Target, an antitoxin SocA-like Panacea domain-containing protein from Bacteroidales (possibly one domain of it): MLMNVMIVEIILFFCKKIKEGGNMNSIQKYRGLAIADYFVKKCIEQNIPVTNMSILKMIYFAHGFSYALRHKPLIKDPFLAWPWGPVEKHTYDCFKKYAANPITSISGETNDELIKIEKDKELCIFLDKFIPLAKASPFVLSDKSHVSGGPWDVTPAFKEIDEKIIQVYFSAKYGNE

Starting binder, a 76-residue minibinder: MLPETFKEHVKQGKEYLKAMKKRNRERLEKATKENGNIPEEERKKYLKESNKAYDEGYEEFVKFVREQFGVDEDDL

A model of the two together, with the target as the first chain:
Amino acid sequence: MLMNVMIVEIILFFCKKIKEGGNMNSIQKYRGLAIADYFVKKCIEQNIPVTNMSILKMIYFAHGFSYALRHKPLIKDPFLAWPWGPVEKHTYDCFKKYAANPITSISGETNDELIKIEKDKELCIFLDKFIPLAKASPFVLSDKSHVSGGPWDVTPAFKEIDEKIIQVYFSAKYGNE
Amino acid sequence: MLPETFKEHVKQGKEYLKAMKKRNRERLEKATKENGNIPEEERKKYLKESNKAYDEGYEEFVKFVREQFGVDEDDL
């Protein structure tokens, strides 16, 4: 039985509480694939099936909520306005071999970054809140990434979604709370 | 659901391109009606430039997908 919590309710768990635990003056960003590998690893460990489509949306939302709740970007790779929603090309390419089937292993291409992510306890606490999205319908996640006036919606088809638009949208909608 | 083949990527990409050009025209028409101050020449320039950007984006998309699936262009 899939988790029937609406995507908005899942996101609201994240919005109730984010408090910075330390003083960080430099910004560490990661490849989209490294964040995807973290999610794949956690999903496999928790026996949660996750697909390429779900991973692409999970990293997009994690990146957006990082602006809103951590006040800094997470992913250094661009997201493109593709037909199915925002897509980070390297993550798409890595996991396309699974088609619509569950992903069964991490890429193996980001081990250095994955180690850094796993050592950052605050980041892991933040990222872990997105694991339940793997249980949501991929179509519901895609629909939420297509919201009217949102970053994908206002970006010309196939073009890179401007990072400033992602930052402003997520910070205005989910930040300051 | 993500497509599994190069041909299906191209098909859905073309449908998306067509739909987004249509939506872009409709949004411009709505904005013009609501504002009334947008000169016809500026509207024509916007459509020309945006249609070109959409076409370029589609071409980049097809190129990327072809490279990733290793498909001969003759299958188009």
């Amino acid at each position: 039985m899939l988790m029937n919590v609406m995507i908005v309710e899942i996101i609201l768990f994240f919005c109730k509480k984010i408090k910075e635990g330390g003083n960080m003056n430099s910004i560490q960003k990661y490849r989209g694939l490294a964040i995807a590998d973290y999610f794949v690893k956690k999903c496999i460990e928790q026996n949660i099936p996750v697909t390429n489509m779900s991973i692409l949306k999970m990293i997009y939302f994690a990146h957006g909520f990082s602006y809103a709740l951590r006040h800094k970007p997470l992913i250094k790779d661009p997201f493109l306005a593709w037909p199915w929603g925002p897509v980070e090309k390297h993550t798409y390419d890595c996991f396309k071999k699974y088609a619509a089937n569950p992903i069964t292993s991490i890429s193996g291409e980001t081990n250095d970054e994955l180690i850094k992510i796993e050592k950052d306890k605050e980041l892991c606490i933040f990222l872990d809140k997105f694991i339940p999205l793997a249980k949501a319908s991929p179509f519901v996640l895609s629909d939420k990434s297509h919201v009217s006036g949102g970053p994908w919606d206002v970006t010309p088809a196939f073009k890179e979604i401007d990072e400033k638009i992602i930052q402003v949208y997520f910070s205005a909608k989910y930040g300051n709370e | 659901m993500l497509p599994e083949t190069f041909k299906e990527h191209v098909k859905q990409g073309k449908e998306y391109l067509k739909a987004m050009k249509k939506r872009n025209r409709e949004r411009l028409e709505k904005a013009t009606k609501e504002n009334g101050n947008i000169p016809e020449e500026e509207r024509k320039k916007y459509l020309k430039e945006s249609n070109k950007a959409y076409d370029e984006g589609y071409e980049e998309f097809v190129k990327f997908v072809r490279e990733q699936f290793g498909v001969d262009e003759d299958d188009l």

The site combines helical target residues, including K89, Y92, D93, K96, W152 and D153, with loops that carry W82, P83, W84 and T155 through K159. The binder meets it with an N-terminal loop and two helices. All structures and outcomes here are computed, and real binding may differ. Each step alters the parent sequence, the best design up to that point.

## Step 1: positions 4 and 61

The variant with E4→Q and F61→R is predicted to be a far worse binder than the parent sequence. In the parent, loop residue E4 touches target A99, while F61 in helix 2 lies against target W82, W84 and F158. The variant has no reliable binding mode. A charge in that aromatic cluster is a plausible cause, although the two changes are not separated.

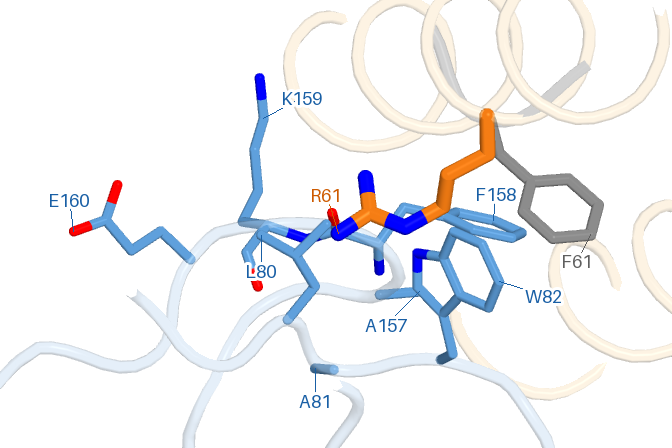
F61→R on the earlier pose near target W82, A157 and F158, with the old side chain gray, the new one orange and target residues blue. The close-ups each come from a single predicted structure, whose polar contacts are dashed; a bond that most other predictions lack is treated as absent in the text.

## Step 2: position 50

The predicted effect of S50→T on binding is about neutral. Neither serine nor threonine at this helix 2 position makes lasting contact with the target, so the extra methyl group probably has little to act on. The parent is kept.

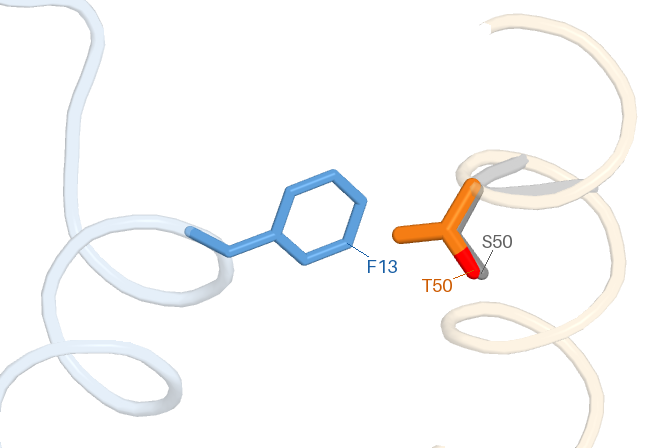
S50→T, with the old binder overlaid on the new pose and target F13 drawn.

## Step 3: position 16

With Y16→F, the modelled association with the target deteriorates sharply. Y16 in helix 1 hydrogen bonds to the backbone of target A81 and sets its ring among target W82, P83, W152, A157 and F158. Phenylalanine keeps the ring but lacks the hydroxyl, and no dependable complex emerges. That hydrogen bond may help position this parent.

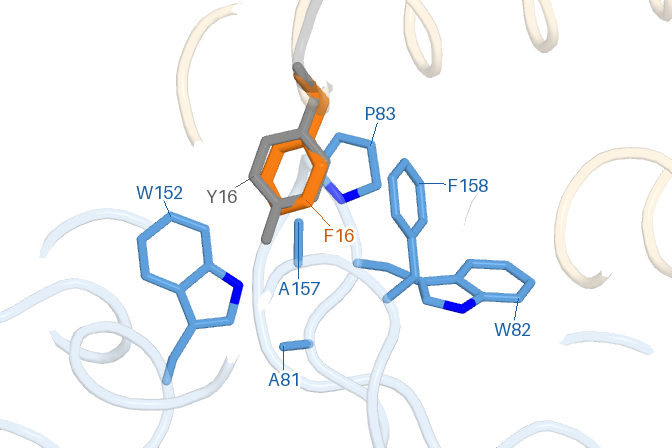
Y16→F on the earlier pose, near target A81, W82, P83 and F158.

## Step 4: positions 1 and 17

Relative to the parent sequence, M1→N with L17→V is predicted to strongly disfavor complex formation. Binder M1 only grazes target M53 and W84, whereas L17 in helix 1 rests on target F158. The variant's placement is uncertain. Valine is shorter and less suited to a helix than leucine, which could matter, but M1→N may also contribute.

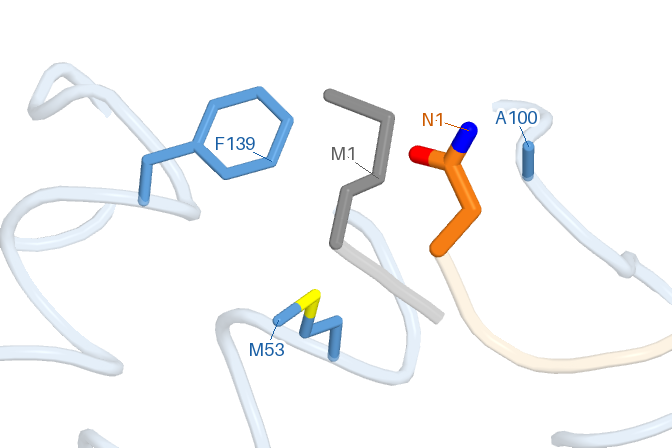
M1→N, with target M53, A100 and F139.

## Step 5: position 58

The Y58→S variant is expected to bind far worse than its parent. Y58 in helix 2 lies against target F158, as do binder Y16, L17 and F61. Serine is too small to replace that ring, and no convincing binding mode remains. The enclosure around target F158 appears sensitive to side chain size.

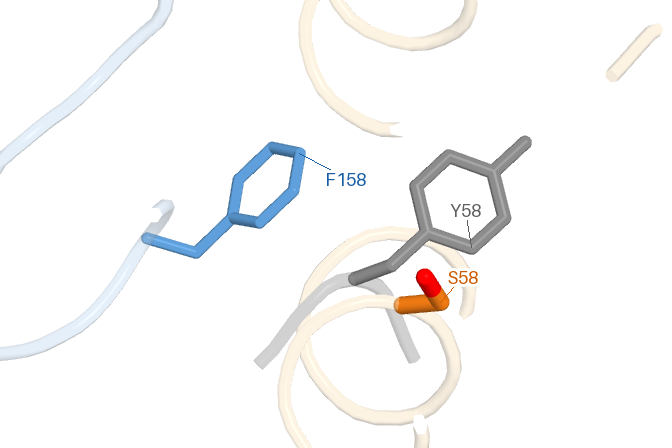
Y58→S on the earlier pose, beside target F158.

## Step 6: position 54

The computed effect of Y54→W on binding is detrimental. The tyrosine in helix 2 covers target P156 and A157, while tryptophan retains only P156. Elsewhere, binder F64 loses contact with target Y92. The larger ring apparently fits this loop less well and may disturb the seating of the helix.

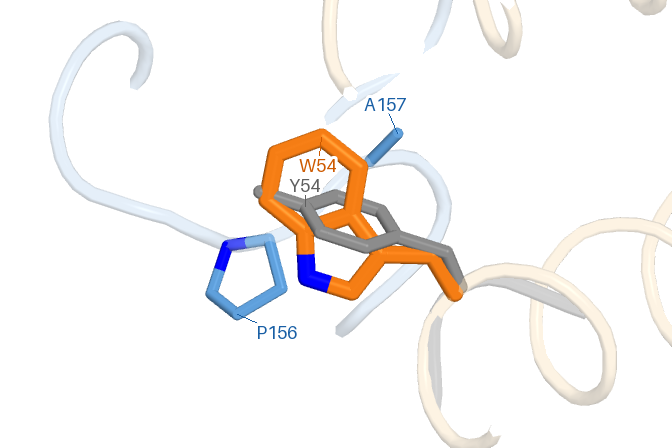
Y54→W, beside target P156 and A157.

## Step 7: position 16

With Y16→D, the predicted association weakens greatly, leaving no trustworthy complex. Aspartate removes the ring that lies among target W82, P83 and W152, and is probably too short to reach the target A81 backbone. Burying its charge in such nonpolar surroundings should also be costly.

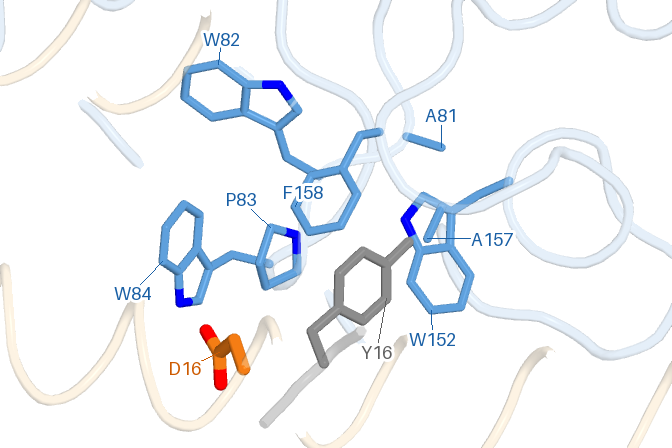
Y16→D on the earlier pose, near target A81, W82, P83 and W152.

## Step 8: positions 20 and 64

Together, M20→R and F64→W are predicted to favor complex formation. In helix 1, R20 keeps methionine's contact with target A157 and adds hydrogen bonds to the backbone of target D153 and T155. Arginine suits such a spot, pairing a long nonpolar stem with a tip that donates hydrogen bonds to carbonyls.

In helix 2, W64 retains phenylalanine's contacts with target W82, K89 and Y92 and extends to D93. Binder Q12 stops packing against target W84. Either change could account for the gain, and both enter the parent sequence.

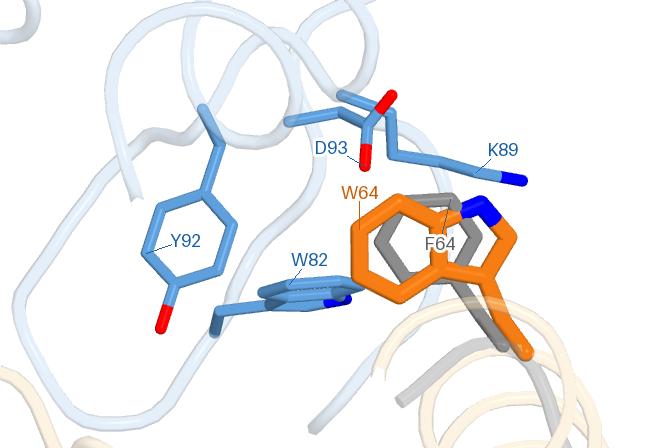
F64→W, with target W82, K89, Y92 and D93.

## Step 9: position 16

On this new parent, the Y16→F variant is predicted to be a worse binder. The ring keeps most of its neighbors but loses its hydrogen bond and packing with target A81. Binder R20 also switches from the backbone of target D153 to that of W152. Unlike in step 3, a defined complex persists, perhaps because R20 and W64 provide extra support. Y16 stays.

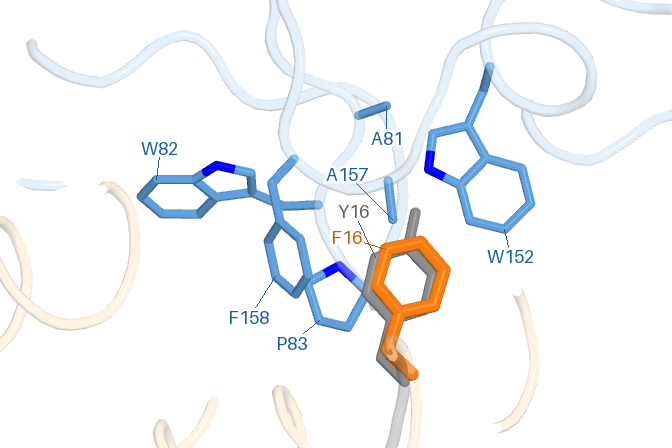
Y16→F, with target A81, W82, P83, W152, A157 and F158.

## Step 10: positions 3 and 69

The combined effect of P3→Y and F69→Y on predicted binding is strongly detrimental. Binder P3 rests on target W84, but Y3 finds no stable partner. At position 69 in helix 2, tyrosine keeps target K96 and loses the Y92 contact that phenylalanine makes in this parent. The binder shifts, and its L2 leaves target N52, M53 and W84. Proline's rigidity may help hold the N-terminal loop in place, though neither change is tested alone.

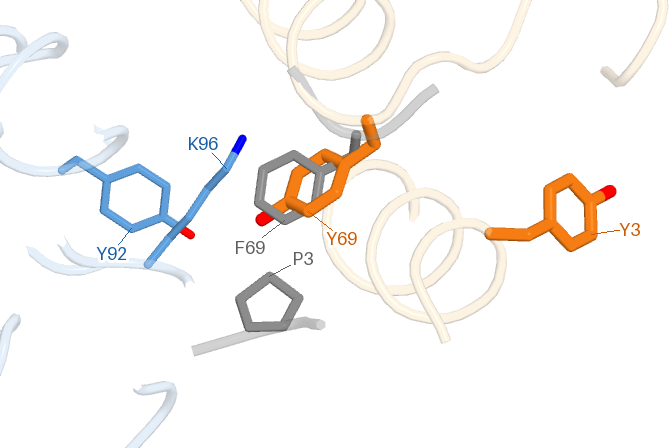
F69→Y and P3→Y, with the old binder overlaid on the new pose and target Y92 and K96 drawn.

## Step 11: positions 2 and 56

With L2→N and E56→Q, the modelled association deteriorates severely, and the binder has no well-defined placement. Binder L2 nestles among target N52, M53, W84 and Y92, while E56 in helix 2 only brushes target K159. A polar amide in the largely nonpolar L2 site seems the likelier problem, but the lost charge could also count.

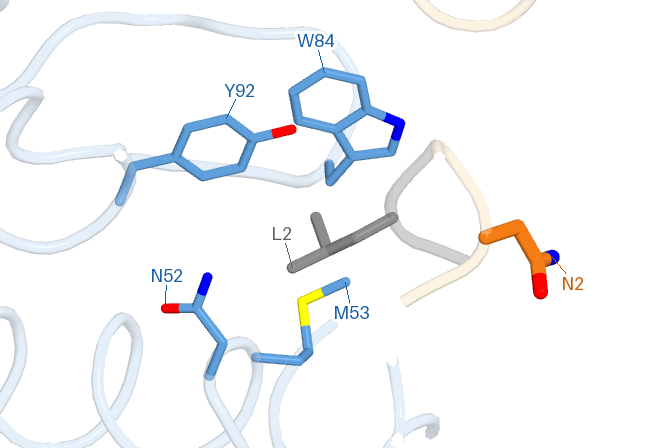
L2→N on the earlier pose, near target N52, M53, W84 and Y92.

## Step 12: positions 3 and 16

Relative to the parent sequence, P3→F with Y16→K is expected to strongly disfavor complex formation. The pair removes both the proline against target W84 and the tyrosine bonded to target A81, and yields no credible binding mode. Lysine's flexible, charged chain is a poor substitute for a ring, though its share of the loss is unknown.

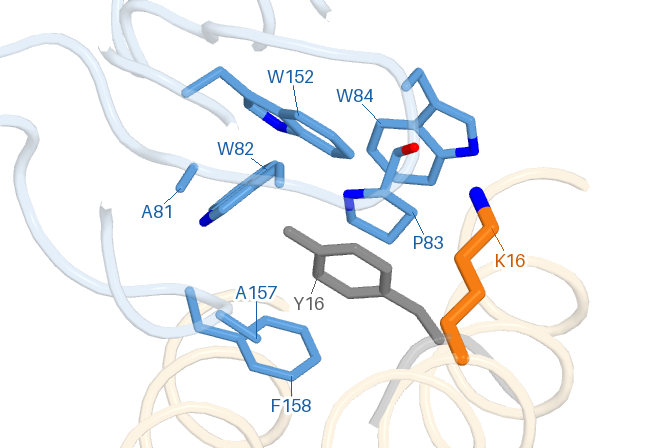
Y16→K on the earlier pose, near target A81, W82, P83 and W152.

## Step 13: positions 17 and 58

The variant with L17→V and Y58→W is predicted to bind far worse than the parent. Both original residues touch target F158, from different binder helices. Shrinking one and enlarging the other does not appear to balance out, since no reliable complex forms in the model. Either change could be responsible.

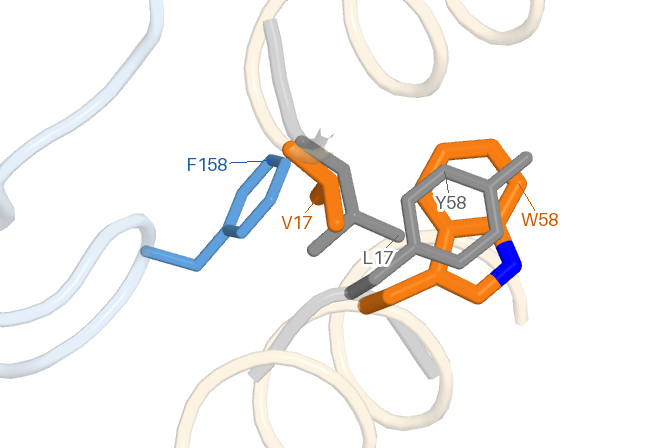
L17→V and Y58→W on the earlier pose, around target F158.

## Step 14: position 68

The predicted effect of Q68→R on binding is favorable. In the parent, this helix 2 residue makes a backbone hydrogen bond with target K96. Arginine instead lies against target D93 and forms a salt bridge with it. Pairing a long cationic side chain with this carboxylate probably explains the gain, and R68 joins the parent sequence.

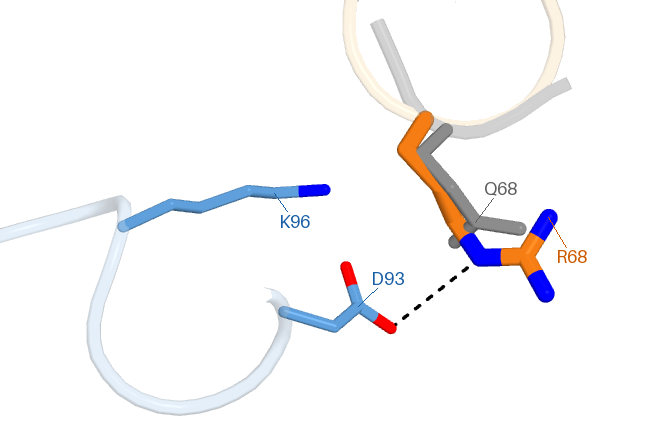
Q68→R, with target D93 and K96.

## Step 15: positions 16 and 54

With Y16→F and Y54→W, the computed association deteriorates. Binder F16 preserves the ring contacts but cannot hydrogen bond to target A81, and W54 again keeps target P156 while losing A157. Binder R20 trades the target D153 backbone for that of W152, and the parent's salt bridge between binder E56 and target K159 disappears. The result agrees with the earlier tests of each change alone.

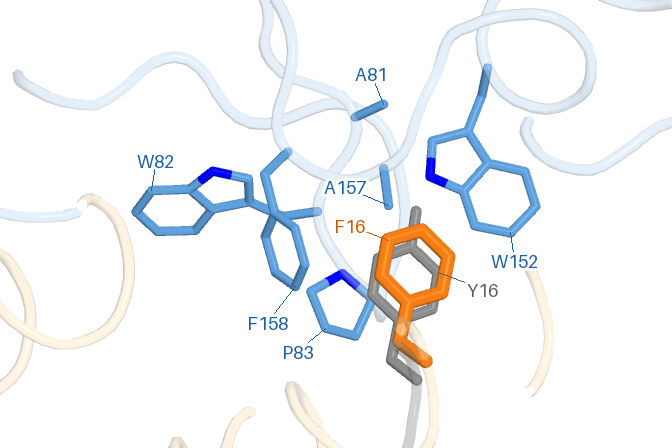
Y16→F, among target A81, W82, P83, W152, A157 and F158.

## Step 16: positions 16 and 53

Relative to the parent sequence, Y16→F with A53→S leaves predicted complex formation about unchanged. Position 53 in helix 2 only skims target K159, as either alanine or serine. The hydrogen bond to target A81 and the binder E56 salt bridge are lost, R20 again switches to target W152, and binder Q12 regains packing on target W84.

These contacts do not clearly explain the tie. The hydroxyl at position 16 appears to matter to different degrees in different sequences, and the parent is retained.

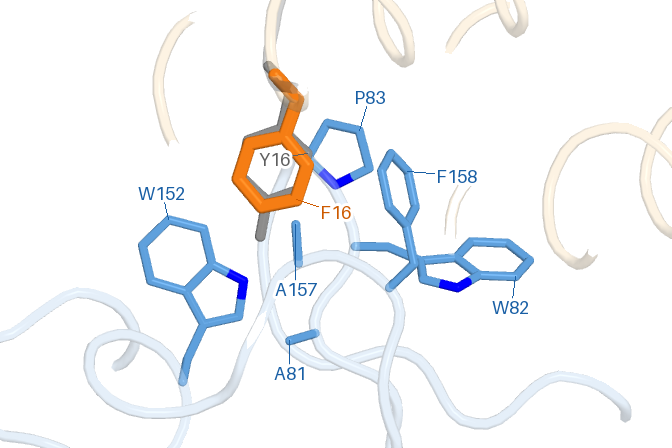
Y16→F, surrounded by target A81, W82, P83, W152, A157 and F158.

## Step 17: positions 13 and 20

The variant with G13→I and R20→K is predicted to be a far worse binder. G13 in helix 1 lightly contacts target P83 and F158, where isoleucine may not fit. Lysine keeps the charge of binder R20 but lacks the broad guanidinium group that bridges the backbone of target D153 and T155. The variant has no dependable placement, and the two possible causes remain entangled.

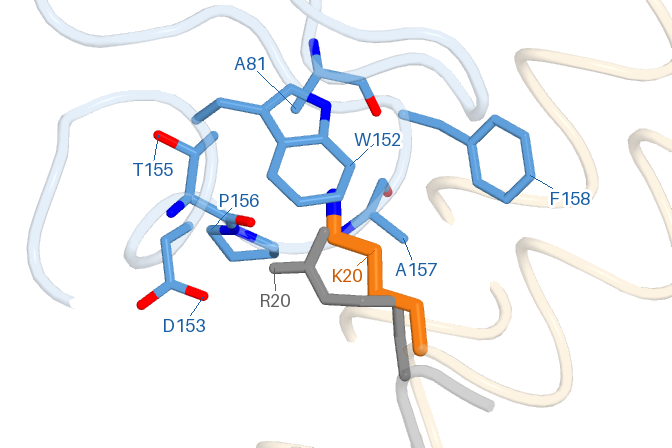
R20→K on the earlier pose, near target D153, T155 and A157.

## The resulting design

The best design comes from step 14 and carries M20→R, F64→W and Q68→R. Its modelled interface is well defined, and it is predicted to bind far better than the starting binder.

Final sequence: MLPETFKEHVKQGKEYLKARKKRNRERLEKATKENGNIPEEERKKYLKESNKAYDEGYEEFVKWVRERFGVDEDDL

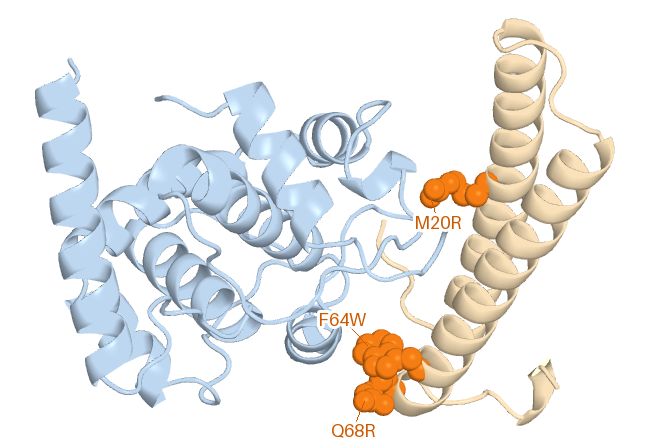
The whole final complex, with the target pale blue, the binder pale orange and side chains that differ from the start as orange spheres.

## What the target wants

The predictions favor a closely fitted nonpolar center around target W82, P83, W84 and F158, supplied by binder Y16, L17, Y58 and F61. Position 16 does best with an aromatic ring, and tyrosine, which also bonds to the target A81 backbone, is the safer choice. Binder Y54 suits target P156 and A157 better than tryptophan does. The favored designs also keep L2 and P3 against target W84, H9 and Q12 hydrogen bonded to target Y92 and W84 respectively, and F69 beside target Y92 and K96.

Around this center, the predictions favor arginines facing acidic side chains and backbone carbonyls. Binder R68 pairs with target D93, R23 and R27 pair with target D153, and R20 reaches the neighboring backbone. The evidence for R68 is direct, whereas R20 and the large ring of W64 are supported as a pair.

The predictions argue against charge at position 16, a small residue at 58 and tryptophan at 54. Paired changes suggest further caution about charge at 61, bulk at 3 or 13, a polar residue at 2, valine at 17 and lysine at 20. Binder position 50, which makes no lasting contact, accepts serine or threonine about equally.